User: The target is a phage tail protein from Pseudomonadota.

Target sequence: MGERLRIRLMFEWGGGALWCGNEATLARLSVGPVEDKLPLSTTTRARLSEMTGWHDTALNWDYPPDPGPWEASEYKRFDDAANSLLAVIQKELGAEFEVIYEKL

Starting nanobody: QVQLQESGGGLVQPGGSLRLSCAASGFKVGDFLMSWVRQAPGEGREWVSTISPNEGRTYYADSVKGRFTIARDNVKNTLYLLMDSLKSDDTAVYYCARLAHGAGLFSYWGQGTQVTVSS

Here is the predicted structure of the unmutated complex.
């Protein structure tokens, strides 16, 4: 009867990848990255870490306003991989959670 | 929800100093790339400075390097911009922003704080 818990799959440079997506989730899990607070498999956690490292390559860390080295095709490949990972995360978390991907 | 609120702007003479603050809620400033961006009337946005998550590496636009300092207090969840040697060209509304992905966008903005440098 409570509102479904919502998790956002959202990639930030140098940050985490899973975040609270509504007030109900925030009340339960608090602000900040929530990967370590969710019942995810070791394989899924490793993939999240891998994707975060891949995303970090989209930024010129010496000069952040630079357009960065990724071309449109790399954004598309990343987006496809993120959608595949989204499906895995949704399955592992079950019906209590709704997981949404915030596209790049 | 995510909110950013800037303060500390004002009227100052050339050569003066100001300290801008940005209070954040709904997220931890240490978890994201945080930036100051400014906009003069009738002009586009100009990036001023960025601080990285975690270690807090700092980056500055050439126009402010050596005069401005970005800082972060993770306990107070607050971002700062310390401005010295202010010039008339620094007159603008200053926004703190969380650098987000996609199209060179910042995902969240404060209301801004006006800095006016006039002789």
């Amino acid at each position: 009867m409570g509102e479904r818990l919502r998790i956002r799959l959202m990639f930030e440079w140098g940050g985490g990848a899973l975040w609270c997506g509504n007030e109900a989730t925030l009340a339960r899990l608090s602000v900040g990255p929530v990967e370590d607070k969710l019942p995810l498999s070791t394989t899924t956690r490793a993939r999240l870490s891998e994707m975060t490292g891949w995303h970090d390559t989209a930024l010129n860390w010496d000069y952040p306003p630079d357009p960065g080295p990724w071309e449109a095709s790399e954004y598309k490949r990343f987006d496809d991989a993120a959608n595949s990972l989204l499906a895995v995360i949704q399955k592992e978390l079950g019906a209590e959670f709704e997981v949404i991907y915030e596209k790049l | 929800q995510v909110q950013l609120q800037e303060s500390g702007g004002g009227l100052v003479q050339p050569g003066g100093s100001l300290r801008l603050s940005c209070a954040a809620s709904g997220f931890k400033v240490g978890d994201f790339l945080m930036s100051w961006v400014r906009q003069a009337p009738g002009e586009g946005r100009e990036w001023v400075s960025t601080i990285s998550p975690n270690e807090g590496r700092t980056y500055y636009a050439d126009s402010v390097k050596g005069r401005f300092t970005i800082a972060r207090d993770n306990v107070k969840n607050t971002l700062y911009l310390l401005m010295d040697s202010l010039k008339s060209d620094d007159t603008a509304v200053y926004y703190c922003a969380r650098l987000a992905h996609g199209a060179g966008l910042f995902s969240y903005w404060g209301q801004g704080t006006q800095v006016t440098v006039s002789s």

Model: All structures and binding effects described here are computed predictions, with no experimental measurements behind them.

User: What does L33A do?

Model: Leu33, in the binder's CDR1, rests against target Trp13. The replacement is predicted to be strongly advantageous, and this variant becomes the working design. Ala33 forms a backbone-to-backbone hydrogen bond with Trp13 and touches target Trp61, while binder Asp31 gains a similar bond to target Gly15. The smaller side chain probably lets the loop approach closely enough for the main chains to pair.

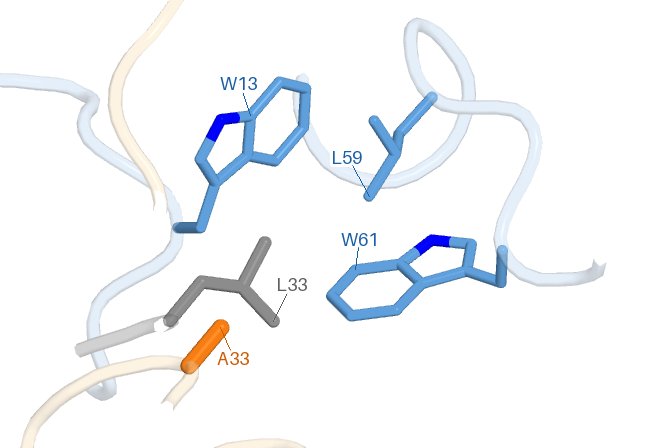
L33A beside target Trp13, Leu59 and Trp61, with the old side chain gray, the new one orange and target residues blue. Dashes in these pictures mark polar contacts in a single prediction; the text counts only contacts that most of the models share.

User: What about N54G+G104P?

Model: Asn54 in CDR2 only grazes target Gly15, and Gly104 in CDR3 brushes target Pro64 and Pro65. The variant ranks far lower and is set aside. It has no reliable bound arrangement, so contacts cannot explain the result. Glycine loosens a backbone and proline restricts it, so either might disturb a loop.

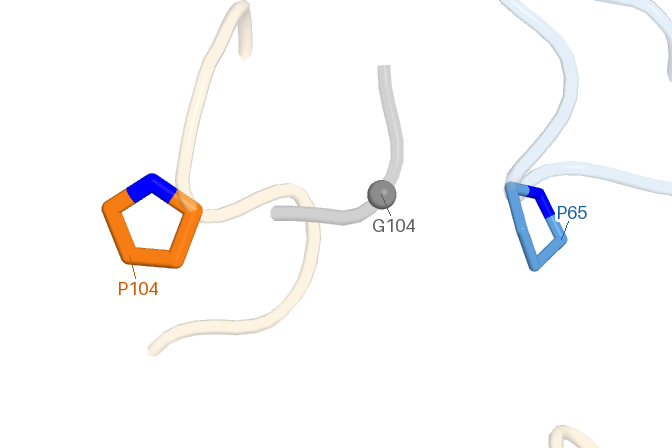
G104P near target Pro65, with the variant overlaid on the earlier design's pose.

User: How does K28N+G102R+G104N fare?

Model: Lys28 in CDR1 lies against target Val31. In CDR3, Gly102 has no steady partner, and Gly104 skims target Pro64 and Pro65. Together the replacements are predicted to stabilize the complex, and all are carried forward.

Binder Arg102 lies along target Glu12 and Leu104, forms a salt bridge with target Glu102, and hydrogen-bonds to the backbone of target Lys103. Its own backbone bonds to Glu12, and neighboring binder His101 gains a hydrogen bond to target Tyr75. The new asparagines contribute little contact, so arginine is the likeliest source of the gain, though its effect is not isolated.

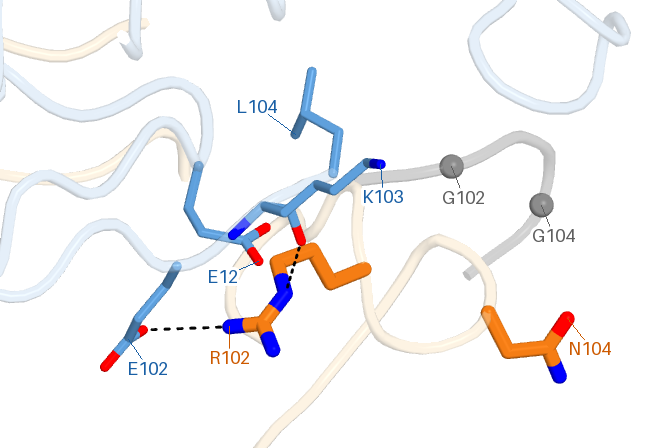
G102R+G104N with target Glu12, Glu102, Lys103 and Leu104, the old binder overlaid on the new pose.

User: And R102H?

Model: This removes the binder arginine that contacts target Glu12, Glu102, Lys103 and Leu104. It is predicted to be tolerated, ranking about level, so the working design keeps arginine. Histidine reaches the same residues, with hydrogen bonds in place of the salt bridge, suggesting that the charge pair is dispensable.

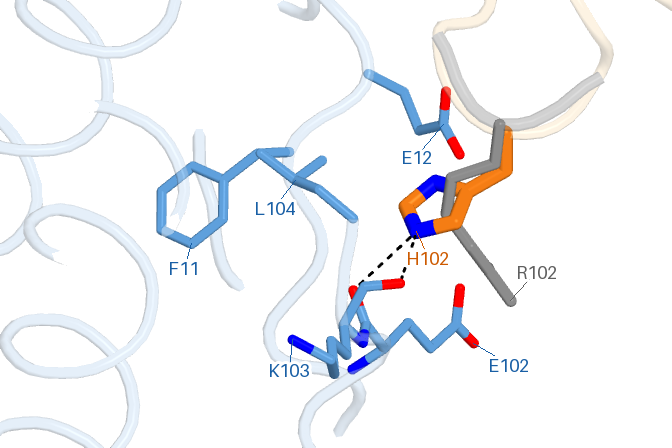
R102H among target Glu12, Glu102, Lys103 and Leu104.

User: What happens with D31L+A100L+H101N?

Model: Binder Asp31 bonds to target Gly15 through the backbone and touches target Trp19 and Pro33. In CDR3, Ala100 grazes target Glu12 and Trp13, while His101 nestles among target Trp13, His55, Tyr75 and Leu104, hydrogen-bonding to His55, Tyr75 and, through its backbone, Glu12. The combination is predicted to be severely damaging and is dropped.

Asn101 retains only a faint contact with Trp13, Leu31 loses Trp19, and Leu100 meets Glu12. Losing the histidine's network is a plausible cause, but the other replacements may contribute.

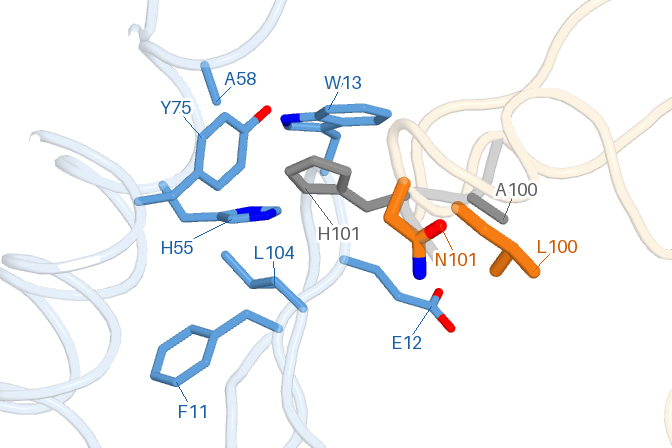
H101N+A100L with target Glu12, Trp13, His55 and Tyr75.

User: What is predicted for D31M+Y59W?

Model: Binder Asp31 sits by target Gly15, Trp19 and Pro33, and Tyr59 in CDR2 leans on target Trp61. This pair ranks far lower, leaving the working design unchanged. The variant cannot be placed on the target with confidence. Added bulk might be responsible, but there are no dependable contacts to show it.

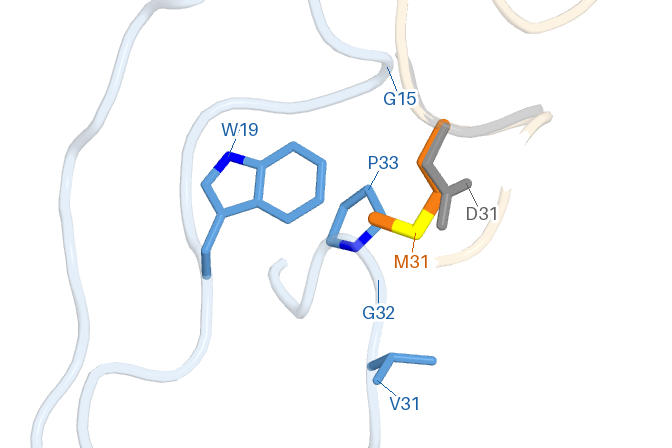
D31M overlaid on the earlier design's pose, near target Gly15, Trp19 and Pro33.

User: How about L99I?

Model: Leu99 in CDR3 touches both target Trp13 and Trp61. Isoleucine is predicted to destabilize the complex, so leucine stays. Ile99 keeps only Trp13, and binder His101 loses its hydrogen bond to target Tyr75. Since the side chains are equal in size, shape probably matters: branching nearer the backbone may limit reach and shift the loop.

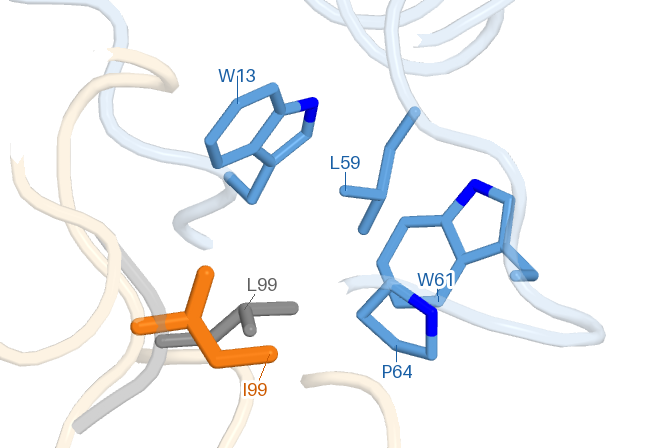
L99I beside target Trp13, Leu59, Trp61 and Pro64.

User: What comes of A100S+R102L?

Model: Binder Ala100 makes glancing contact with target Glu12 and Trp13, while binder Arg102 engages target Glu12, Glu102, Lys103 and Leu104. The variant ranks higher and becomes the working design.

Ser100 adds a hydrogen bond to Glu12. Leu102 gives up the salt bridge and the bond to Lys103, but preserves the backbone bond to Glu12 and the packing against Glu12 and Leu104. A small hydroxyl suits a carboxylate, and leucine suits a nonpolar neighbor, so either replacement or both could explain the gain.

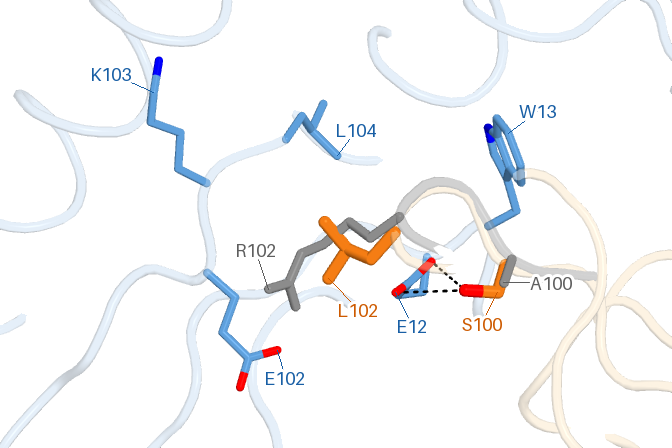
A100S+R102L with target Glu12, Glu102, Lys103 and Leu104.

User: And N54D+L102V?

Model: Binder Asn54 lightly touches target Gly15, and binder Leu102 lies against target Glu12 and Leu104. The pair is predicted to be damaging and is not kept. Asp54 remains peripheral, while Val102 holds on to Glu12 but loses Leu104. Valine may be too short, although the new charge at binder position 54 could also matter.

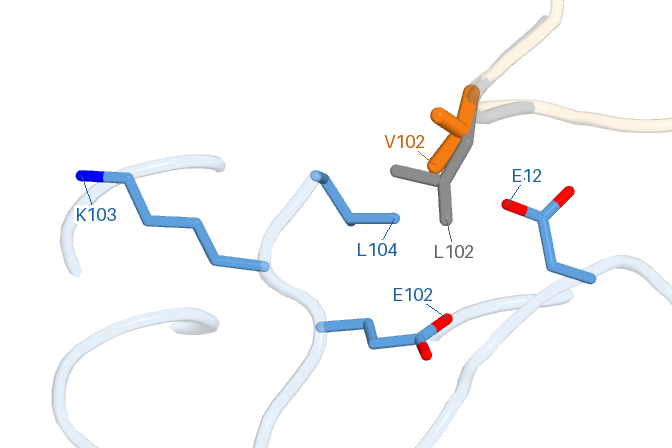
L102V near target Glu12, Glu102, Lys103 and Leu104.

User: What does S100E do?

Model: Binder Ser100 hydrogen-bonds to target Glu12. With glutamate there, the design ranks far lower, so serine remains. Glu100 presses against Glu12 without that bond, and binder Leu99 loses target Trp61. A longer, negative side chain probably both crowds and repels the target's carboxylate.

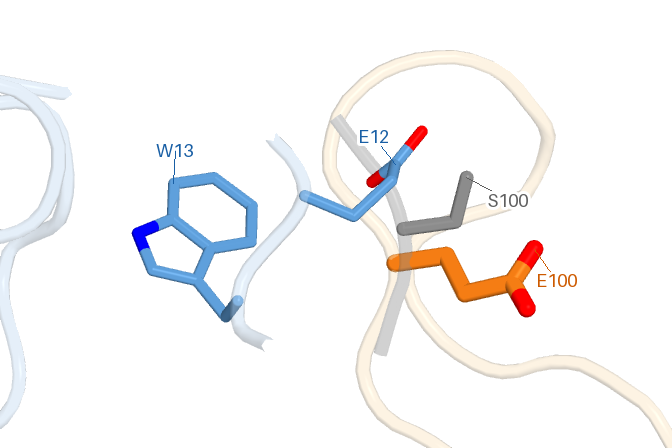
S100E beside target Glu12 and Trp13.

User: How does S100M+H101F+L102P compare?

Model: These CDR3 residues all hydrogen-bond to target Glu12. His101 also bonds to target His55 and Tyr75, and Leu102 touches target Leu104. A large destabilization is predicted, and the working design stands.

Phe101 still contacts target Trp13 and Tyr75, but without hydrogen bonds. Met100 only skims Glu12 and Trp13, and Pro102 scarcely reaches target Asp66. Binder Arg98 gains a salt bridge to Glu12, apparently too little to compensate. Phenylalanine lacks histidine's polar ring atoms and proline lacks a backbone NH, which may explain why the network unravels.

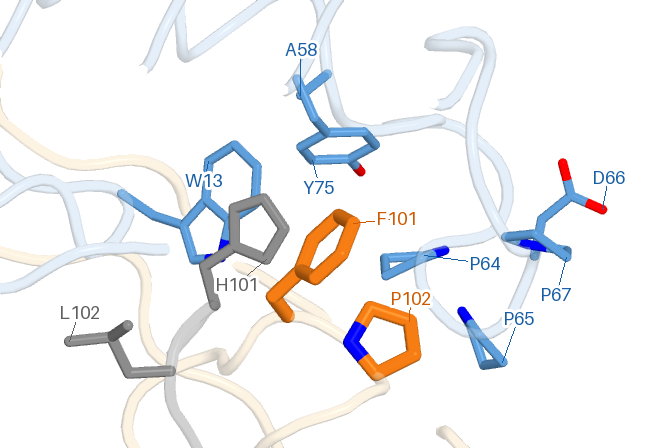
H101F+L102P with target Trp13, Pro64, Asp66 and Tyr75.

User: What about F32I+Y59S?

Model: Phe32 in CDR1 covers target Met10 and Trp19, and binder Tyr59 rests on target Trp61. The variant ranks far lower and is discarded. Ile32 contacts target Glu12 instead, while Ser59 bonds to the Trp61 backbone and touches target Asp62. Binder Asp31 also loses its bond to target Gly15. The aromatic rings may provide packing that smaller residues cannot, though their separate roles are unresolved.

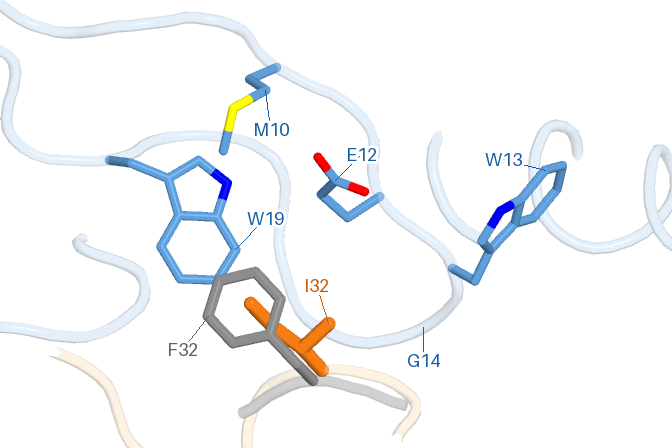
F32I among target Met10, Glu12 and Trp19.

User: What is the effect of S100D?

Model: This replaces the binder serine bonded to target Glu12. It is predicted to be highly damaging and is not adopted. Asp100 puts a negative charge close to Glu12, and binder Leu99, His101 and Leu102 each lose an interaction. As both acidic residues fare badly here, repulsion is a likelier explanation than length alone.

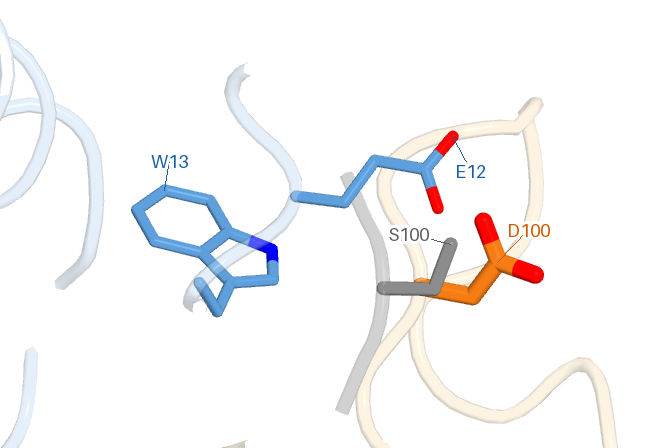
S100D beside target Glu12 and Trp13.

User: And N28I?

Model: Binder Asn28 hardly reaches target Val31. The ranking is essentially unchanged, and the working design retains asparagine. Ile28 makes fuller contact with Val31, which suggests that packing at this spot counts for little.

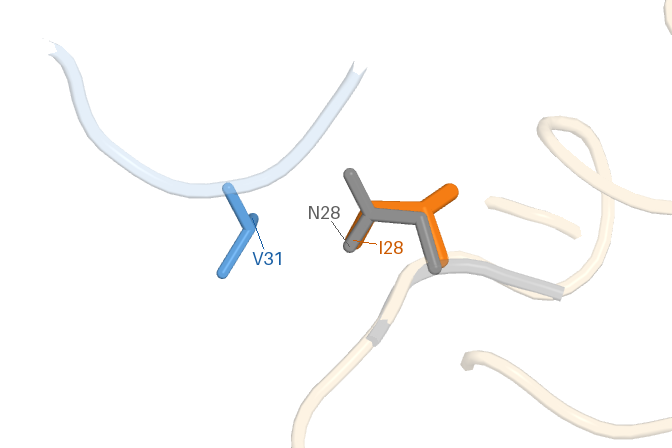
N28I next to target Val31.

User: How does D31E fare?

Model: Binder Asp31 pairs its backbone with target Gly15 and fits against target Trp19 and Pro33. Glutamate is predicted to destabilize the complex greatly, so aspartate stays. No trustworthy binding geometry emerges to explain why. With the charge preserved, the extra length may be what fits poorly.

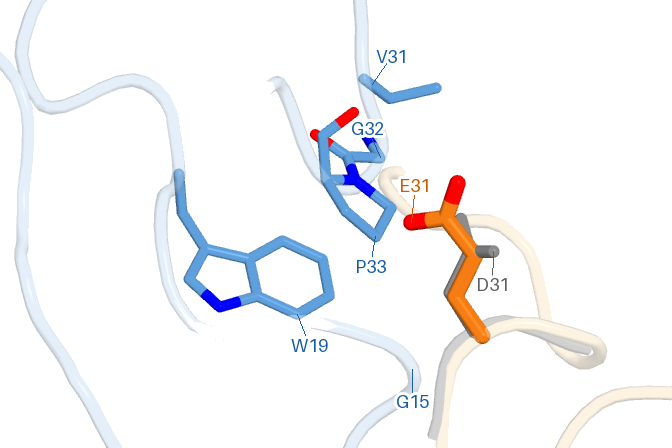
D31E overlaid on the earlier design's pose, beside target Gly15, Trp19 and Pro33.

User: What happens with H101D+L105F?

Model: Binder His101 contacts target Glu12, Trp13, His55, Tyr75 and Leu104, and Leu105 in CDR3 lies on target Pro64 and Pro65. This variant ranks far lower and is not carried forward. Its placement is too uncertain for contacts to be read. An acid near Glu12 could be unfavorable, as could a larger ring against the prolines.

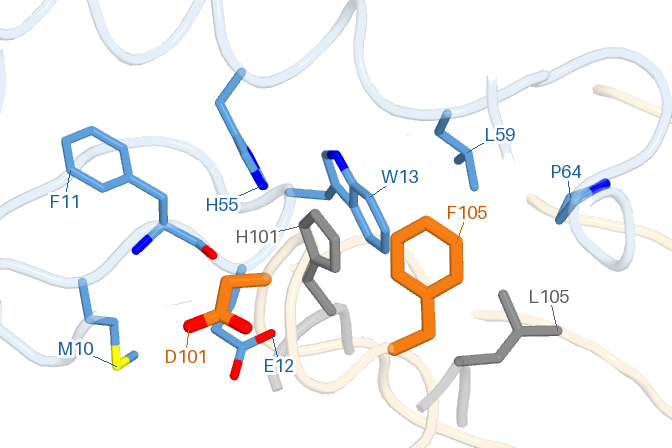
H101D+L105F overlaid on the earlier design's pose, with target Glu12, Trp13, His55 and Pro64.

User: Which design ranks highest overall?

Model: The working design carrying K28N+L33A+A100S+G102L+G104N does. It ranks far higher than the start, and its interface is predicted with confidence.

Final sequence: QVQLQESGGGLVQPGGSLRLSCAASGFNVGDFAMSWVRQAPGEGREWVSTISPNEGRTYYADSVKGRFTIARDNVKNTLYLLMDSLKSDDTAVYYCARLSHLANLFSYWGQGTQVTVSS

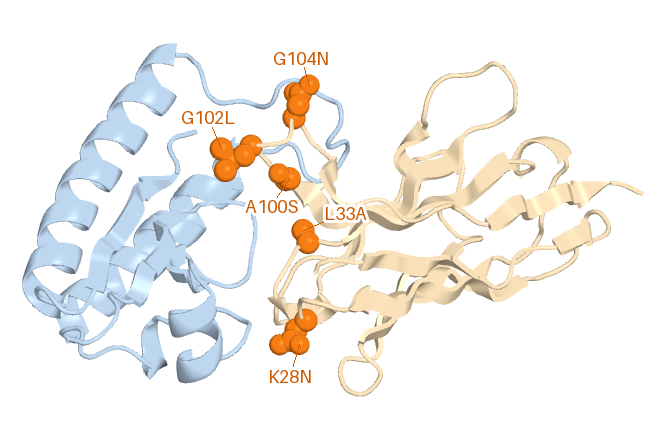
The whole final complex, with the target pale blue, the binder pale orange and side chains that differ from the start as orange spheres.

User: What does this target want from a binder?

Model: In CDR1, the predictions favor a small residue at 33, with backbone pairing to target Trp13 and Gly15, and Asp31 and Phe32 against target Trp19. Binder Tyr59, framework Trp47 and Leu105 cover the target loop from Trp61 to Pro65, though no variant isolates their contributions.

In CDR3, they favor leucine at 99 to span target Trp13 and Trp61, a small hydrogen-bond donor at 100 facing target Glu12, and histidine at 101 to bond with target His55 and Tyr75. Binder position 102 accepts varied chemistry, apparently provided it reaches target Leu104, and position 28 is permissive.

The clearest things to avoid in the binder are an acid at 100, isoleucine at 99, leucine's bulk at 33 and a longer side chain at 31. Less certainly, because the replacements come in combination, the predictions also disfavor proline at 102 or 104 and the loss of His101 or the aromatic rings at 32 and 59.